The target, a WXG100 family type VII secretion target from Chloroflexota, had this sequence: MFVANPEFDPESRMALPPDEFIRMLAHDARALAALVTGWADLIDDGTSAQQWEIEGTEYTVSDAMRLMQDAANKLIAQLNVVTPYIEDYKRKHPNGGQ

The starting design, a 90-residue minibinder, read: SRLLEIGERFVDIALRLARSNEAVYAQALQFREYLERGGDDEEVVRRFVERLVRNLALVPPPDMSEEEHERALEELRRLGDELIEEARRR

Predicted starting complex, target first:
Amino acid sequence: MFVANPEFDPESRMALPPDEFIRMLAHDARALAALVTGWADLIDDGTSAQQWEIEGTEYTVSDAMRLMQDAANKLIAQLNVVTPYIEDYKRKHPNGGQ
Amino acid sequence: SRLLEIGERFVDIALRLARSNEAVYAQALQFREYLERGGDDEEVVRRFVERLVRNLALVPPPDMSEEEHERALEELRRLGDELIEEARRR
């Protein structure tokens, strides 16, 4: 049974404690990277008809390329949250959070 | 066939591990179709197995612990080795 990934929401992660922020970032980055490598492998497969059907949805090479671009853009967006997260955390916890 | 019997077990695990990644899920379905149509070429089987194992190792699916994921990967690798060996005997 296939289950689509949840939509990325960077605002919801700004409130997480640092260990959970790091854990979720690492997990989502790996998931996004796996989408890119997965589609690249399908396109590179010489035995493939260069179109795929998953649970009634059809995908072409153009669809795969677009999904890889989307995953890469989401990965960049997640990485771009890191600096604002650190700056916001420092603002909320001055002098080491005592 | 024996290859298909082993392959069905391998693909069942792969589909469970890929349930949140449509591309890897499609890879597993293609492997199942290949085997169901009687595919038995060692190099093709090896390519499917190696690609699926590598991609599925990158991240556990939702609600699966790292420990559960590692156990599933261990079984997947074991079945993959059996598949390659069985295809070699053909």

The site centred on a target helix running from His27 and Arg30, past the small Ala34 and Gly38, to the acidic Asp41, Asp44 and Asp45. Nearby lay the target's N-terminal loop and a hydrophobic patch of Phe2, Trp39 and Ile54. All structures and binding effects here were predicted, not measured, and could be mistaken.

The first round put proline in place of the binder's Ala26, leucine in place of Gln27 and glutamate in place of Arg51. Ala26 had touched target Ile54, while Gln27 and Arg51 had hydrogen-bonded to the target backbone at Gly38 and Asp41. The variant was predicted to perform worse than the start, which remained the working design. No reliable pose emerged. Proline may have distorted its helix, and the target's acids may have repelled glutamate.

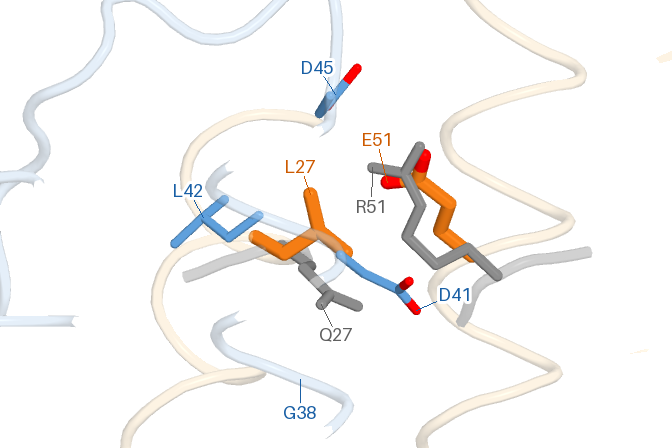
Glutamate in place of Arg51 and leucine in place of Gln27, old side chains gray and new orange, with target Gly38, Asp41, Leu42 and Asp45 in blue. The close-ups each come from a single predicted structure, whose polar contacts are dashed; a bond that most other predictions lack is treated as absent in the text.

Next came lysine in place of both Arg19 and Arg51, and glutamate in place of Ala26, residues that had met target Val3, Asp41 and Ile54 respectively. Predicted binding was about that of the working design. Glu26 reached target Leu42, Trp52 and Ile54, and Lys51 stayed against Asp41, but the lost backbone bond to Val3 perhaps offset any gain.

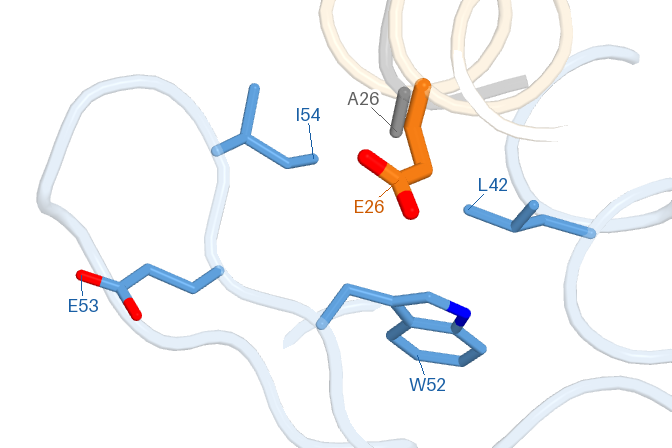
Glutamate in place of Ala26, with target Leu42, Trp52 and Ile54.

Round three tried aspartate in place of Ser20, valine in place of Gln30 and histidine in place of Arg51. The originals had bonded to target Asn5, grazed Leu42 and held Asp41. Modelled binding persisted essentially unchanged. Val30 settled on target Leu42 and His51 on Asp41, while bonds to the target's N-terminal loop lapsed, suggesting an even trade.

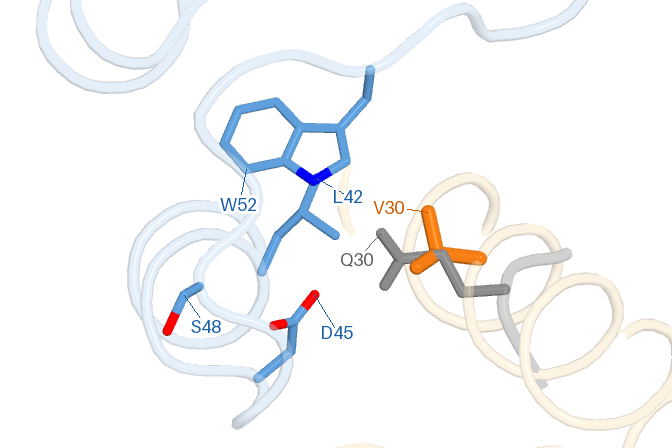
Valine in place of Gln30, with target Leu42, Asp45 and Trp52.

Proline in place of Glu22, glycine in place of Ala26 and lysine in place of Arg51 altered residues lying on the target's hydrophobic patch and Asp41. The swaps left computed affinity about the same. Pro22 still covered target Phe2 and Trp39, Gly26 only brushed Ile54, and Lys51 kept Asp41, so none of the original side chains seemed essential.

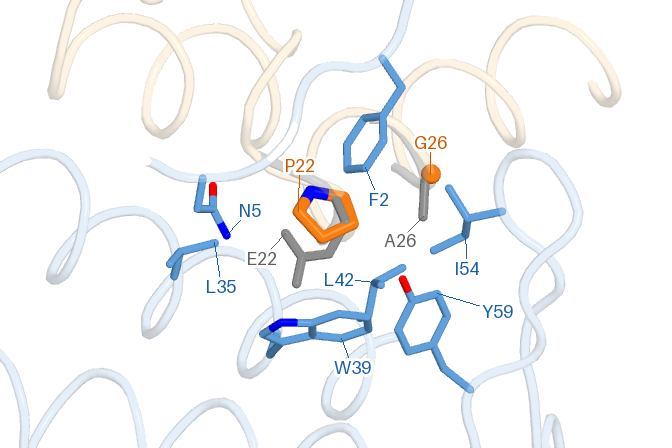
Proline in place of Glu22 and glycine in place of Ala26, with target Phe2, Trp39 and Ile54.

Round five put valine in place of both Glu22 and Gln27, and phenylalanine in place of Ala23. Glu22 had lain on the patch, Gln27 on target Leu42, and Ala23 on target Gly38 and Trp39. The variant performed far worse in prediction and had no dependable pose. A ring was probably too large where alanine had fitted against the target helix.

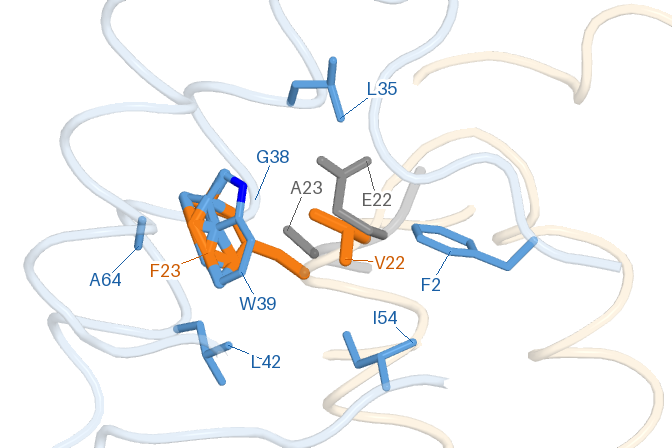
Valine in place of Glu22 and phenylalanine in place of Ala23, with target Phe2, Gly38 and Trp39.

Serine in place of Val24, methionine in place of Gln30 and aspartate in place of Arg51 followed. The first two positions had only skimmed the target, whereas Arg51 had held its Asp41. This was predicted to be a weaker binder. Its pose was uncertain, but an acid at binder position 51 again suggested charge repulsion.

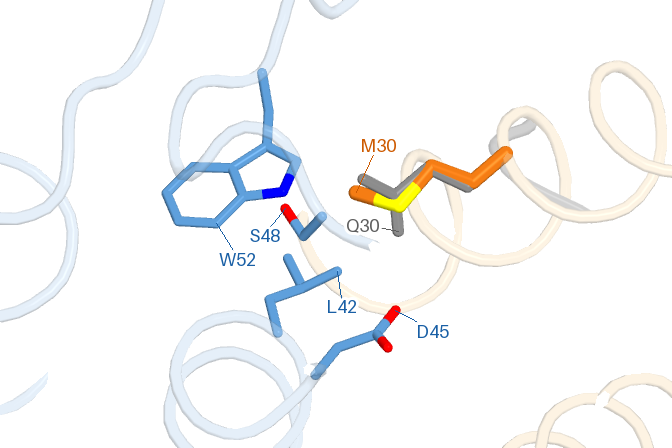
Methionine in place of Gln30, laid onto the earlier design's pose, with target Leu42, Asp45 and Trp52.

Round seven combined valine in place of Glu22, proline in place of Ala23 and glutamate in place of Arg37. Glu22 had touched the patch and Ala23 target Gly38 and Trp39, while Arg37 had no lasting partner. Predicted binding improved, and this became the working design. Val22 contacted target Phe2, Trp39, Ile54 and now Tyr59, and Pro23 kept alanine's contacts. Nonpolar valine plausibly suited the aromatic patch, and compact proline the start of a helix, though no swap was tested alone.

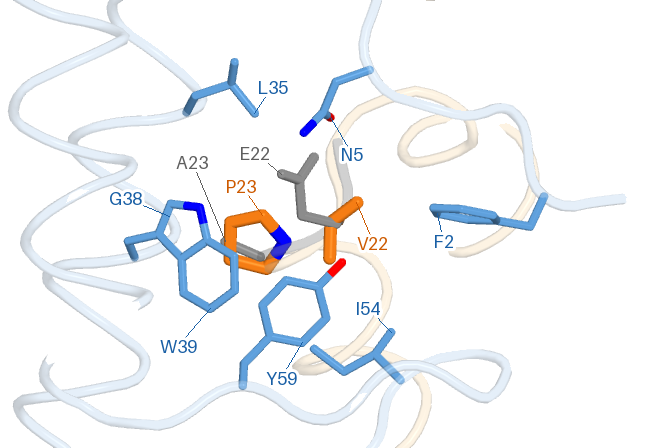
Valine in place of Glu22 and proline in place of Ala23, with target Phe2, Gly38, Trp39 and Tyr59.

Then came asparagine in place of Ser20, tyrosine in place of Val59 and methionine in place of Glu66. Ser20 had grazed the target's N-terminal loop, Val59 had rested on its His27, Arg30 and Ala31, and Glu66 had paired with Arg30. The swaps decreased predicted affinity. Asn20 met target Val3, but neither tyrosine nor methionine held Arg30, and binder Pro60 left target His27. Tyrosine may have crowded its loop.

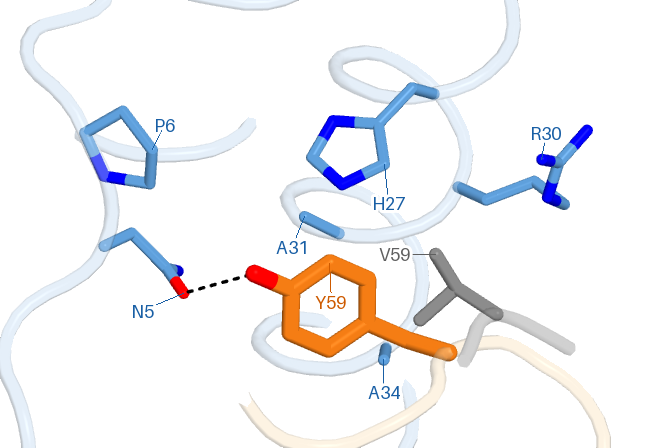
Tyrosine in place of Val59, with target His27, Arg30 and Ala31.

Round nine put tryptophan in place of Pro23, aspartate in place of Arg47 and glutamine in place of Val59. Pro23 had sat on target Gly38 and Trp39, Arg47 had formed a salt bridge with Asp45, and Val59 had lain by Ala31. The variant was predicted to perform far worse and could not be placed reliably. Bulk at position 23 was again a suspect, as was an acid facing target Asp45.

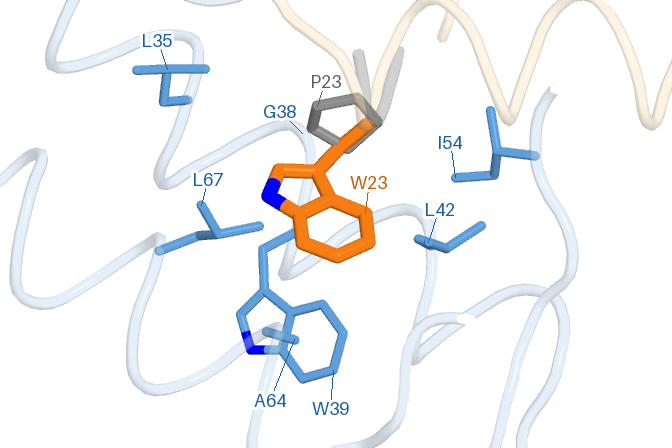
Tryptophan in place of Pro23, with target Leu35, Gly38 and Trp39.

Methionine in place of Arg19, serine in place of Ala26 and asparagine in place of Gln27 changed the partners of target Val3, Ile54 and Gly38. The modelled binder was weaker than the working design. Ser26 kept target Ile54, but the backbone bonds to Val3 and Gly38 disappeared, the latter perhaps because asparagine is shorter than glutamine.

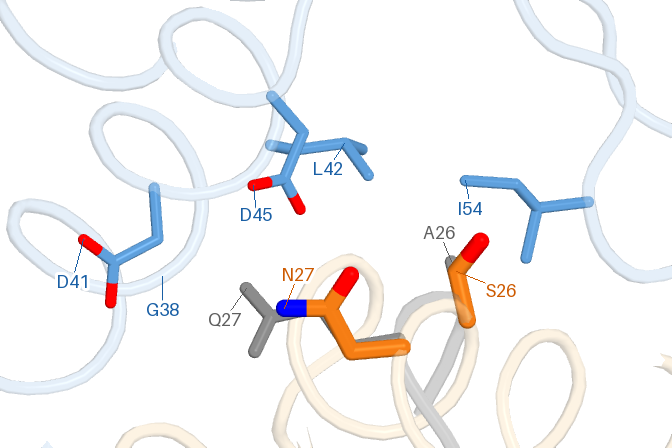
Serine in place of Ala26 and asparagine in place of Gln27, with target Gly38, Leu42 and Ile54.

Round eleven tried tryptophan in place of Leu58, which had touched target Ala34 and Arg30, and lysine in place of Glu66, which had paired with that arginine. Predicted binding held about steady. Trp58 kept the backbone hydrogen bond to target Arg30 and lay against it and Ala33. The salt bridge vanished, so it was apparently dispensable or compensated for.

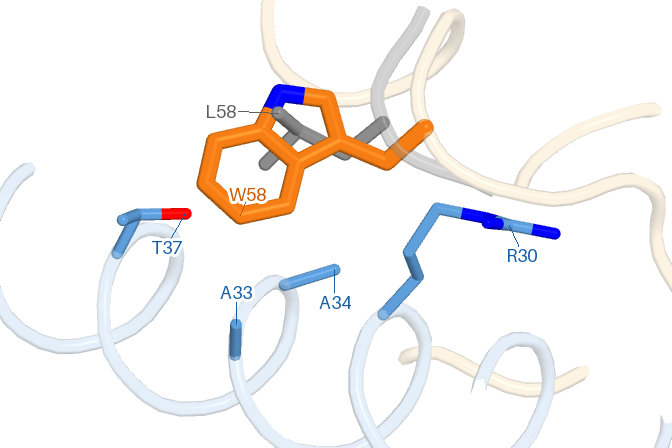
Tryptophan in place of Leu58, with target Arg30, Ala33 and Ala34.

Next, tyrosine went in place of both Arg47 and Asn55, and histidine in place of Arg54. The arginines had bridged to target Asp45 and Asp41, and Asn55 had bonded to Thr37 and Asp41. Computed affinity fell. Both tyrosines made hydrogen bonds, and Tyr55 spread over target Ala34, Thr37 and Gly38, but His54 found no partner. The added packing probably could not repay the lost salt bridges.

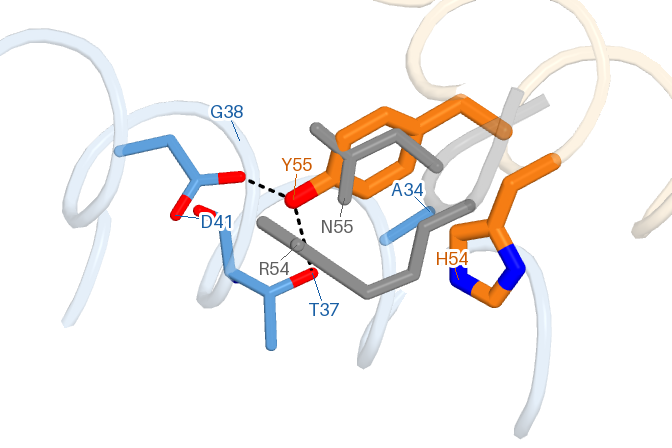
Tyrosine in place of Asn55 and histidine in place of Arg54, with target Thr37, Gly38 and Asp41.

Round thirteen put leucine in place of Arg51, isoleucine in place of Arg54 and asparagine in place of Glu66, residues salt-bridged to target Asp44, Asp41 and Arg30. The variant performed far worse in the model, with no settled pose. Hydrocarbon side chains likely left the target's carboxylates without polar partners.

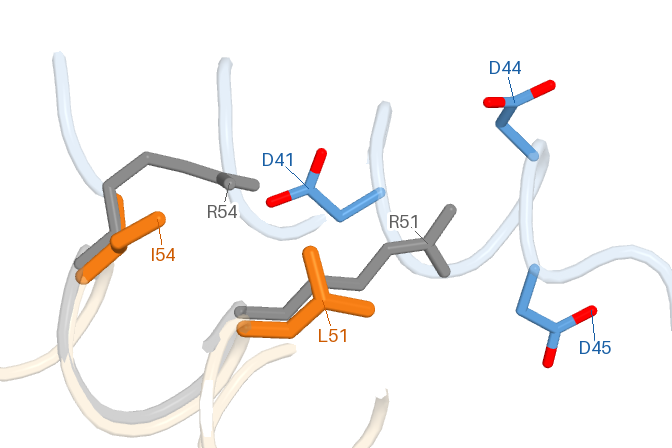
Leucine in place of Arg51 and isoleucine in place of Arg54, with target Asp41, Asp44 and Asp45.

Arginine in place of Gln27, aspartate in place of Asn55 and glycine in place of Glu66 followed. The originals had bonded to target Gly38, to Thr37 and Asp41, and to Arg30. This binder was expected to be weaker. Arg27 reached the backbone of target Asp41, but Asp55 sat close to that residue's like charge, a likely penalty, and Gly66 made no steady contact.

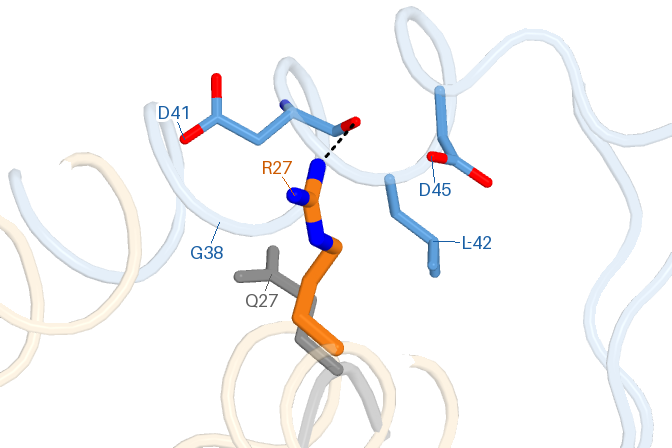
Arginine in place of Gln27, with target Gly38, Asp41 and Leu42.

Round fifteen brought proline in place of Ala26, lysine in place of Leu29 and alanine in place of Val59. These had touched target Ile54, grazed Glu55, and covered His27, Arg30 and Ala31. Predicted binding deteriorated sharply. Without a trustworthy pose, contacts offered no explanation, though proline within the helix was again a plausible cause.

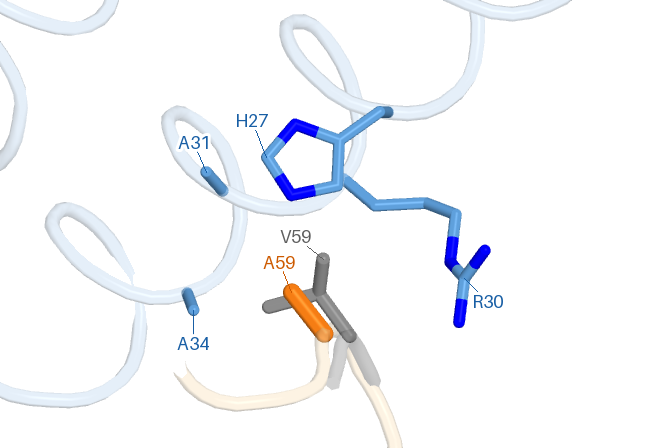
Alanine in place of Val59, with target His27, Arg30 and Ala31.

Methionine in place of Phe48 and alanine in place of Pro62 changed residues with no steady hold on the target. The swaps increased predicted affinity and entered the working design. Met48 still had no partner and Ala62 only brushed the target's N-terminal loop, but binder Ser20 and Asp63 now engaged target Val3. Removing proline may have let the binder's loop settle, although the direct contacts explained little.

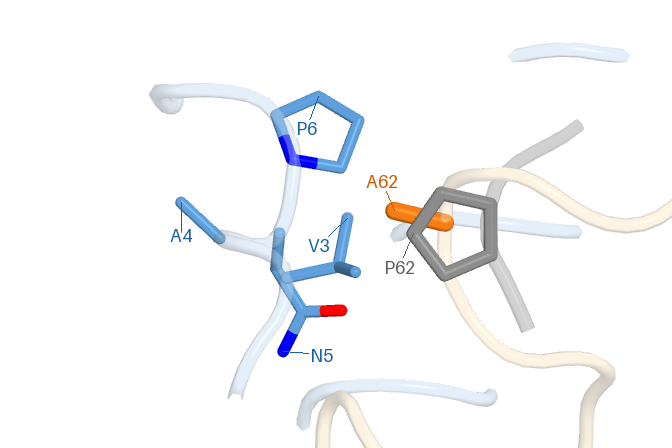
Alanine in place of Pro62, with target Val3, Ala4 and Asn5.

Round seventeen put glycine in place of Ala26, histidine in place of Arg51 and alanine in place of Val59. Ala26 had touched target Leu42 and Ile54, Arg51 the acidic cluster, and Val59 target His27, Arg30 and Ala31. The variant was predicted to perform better and became the working design. His51 lay on target Asp41 and hydrogen-bonded to Asp45, Ala59 kept Arg30 and Ala31, and binder Gln30 gained a bond to target Trp52. Smaller side chains may together have allowed a closer fit, since each swap had appeared earlier without a gain.

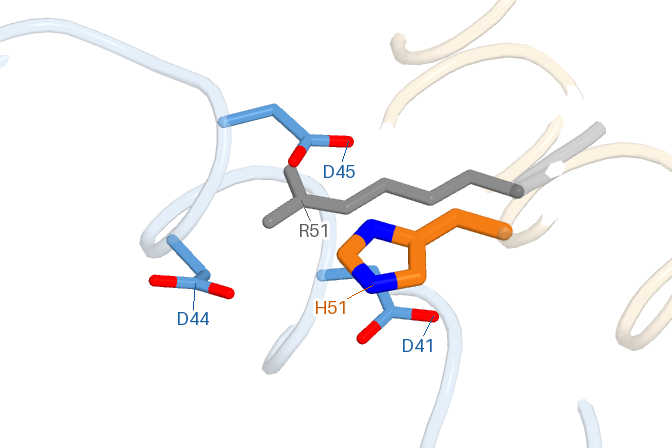
Histidine in place of Arg51, with target Asp41, Asp44 and Asp45.

Leucine then went in place of Ser20, which had bonded to the backbone of target Val3, and phenylalanine in place of Ala62, which had touched target Asn5. The result was a weaker binder in prediction. Phe62 met target Val3 and Pro6, but binder Arg19, Leu20 and Asn21 lacked the earlier bonds to the target backbone, suggesting that bulk had displaced their loop.

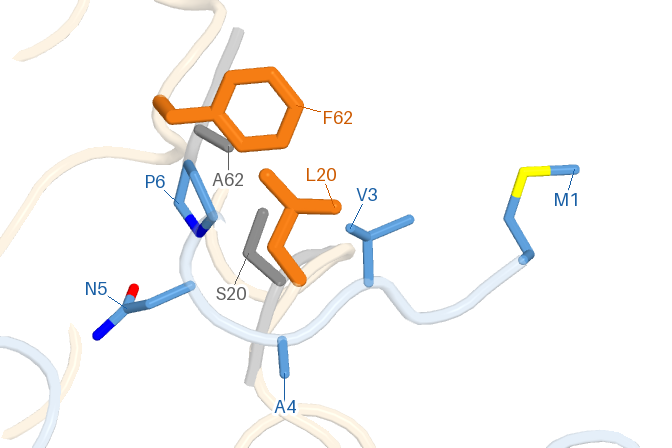
Phenylalanine in place of Ala62 and leucine in place of Ser20, with target Val3, Asn5 and Pro6.

Round nineteen put valine in place of both Ile13 and Ala59, and arginine in place of Gln27. Ile13 had no steady partner, Ala59 had touched target Arg30 and Ala31, and Gln27 target Leu42. Modelled binding deteriorated greatly. Arg27 bridged to target Asp45 and Val59 regained His27, while binder Pro23 lost target Leu35 and Tyr25 lost Ile54 and Glu55. The binder may have shifted away from the patch, though the contacts hardly explained so large a loss.

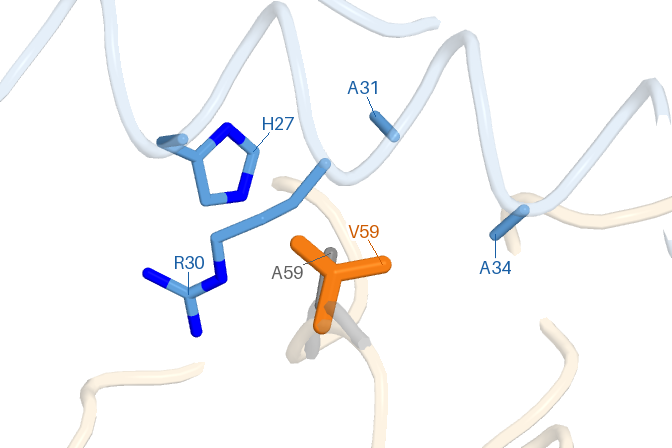
Valine in place of Ala59, with target His27, Arg30 and Ala31.

The best design came from round seventeen and carried Val22, Pro23, Gly26, Glu37, Met48, His51, Ala59 and Ala62. Predicted to bind far better than the start, it read: SRLLEIGERFVDIALRLARSNVPVYGQALQFREYLEEGGDDEEVVRRMVEHLVRNLALAPPADMSEEEHERALEELRRLGDELIEEARRR

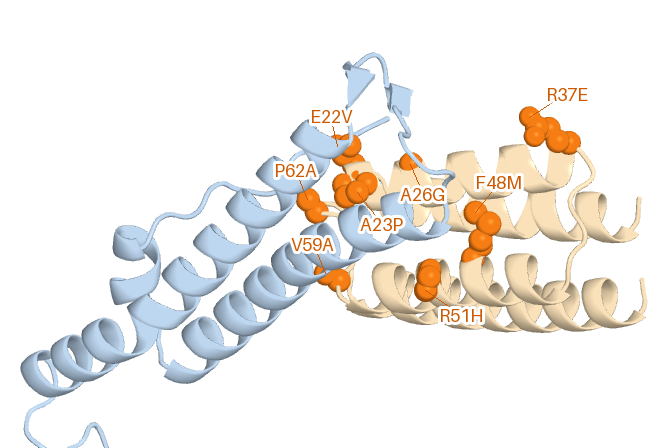
The final complex, target pale blue and binder pale orange, with side chains that differ from the start as orange spheres.

The predictions favored compact nonpolar residues at binder positions 22 and 23, against target Phe2, Gly38 and Trp39, with binder Tyr25 covering target Ile54. Opposite the target's acidic cluster, they favored basic or hydrogen-bonding side chains: Arg47, His51, Arg54 and Asn55. Binder residues 19 to 21 held the target backbone, Leu58 lay on target Arg30 and Ala34, and small residues served best at binder positions 26, 59 and 62. Every variant that replaced binder Gln27 fared worse.

Because swaps always came in groups, the cautions remained inferences. The predictions argued against large rings at binder position 23, proline at 26, bulk at 59 or 62, and acidic or purely aliphatic replacements for the polar residues facing the target's aspartates.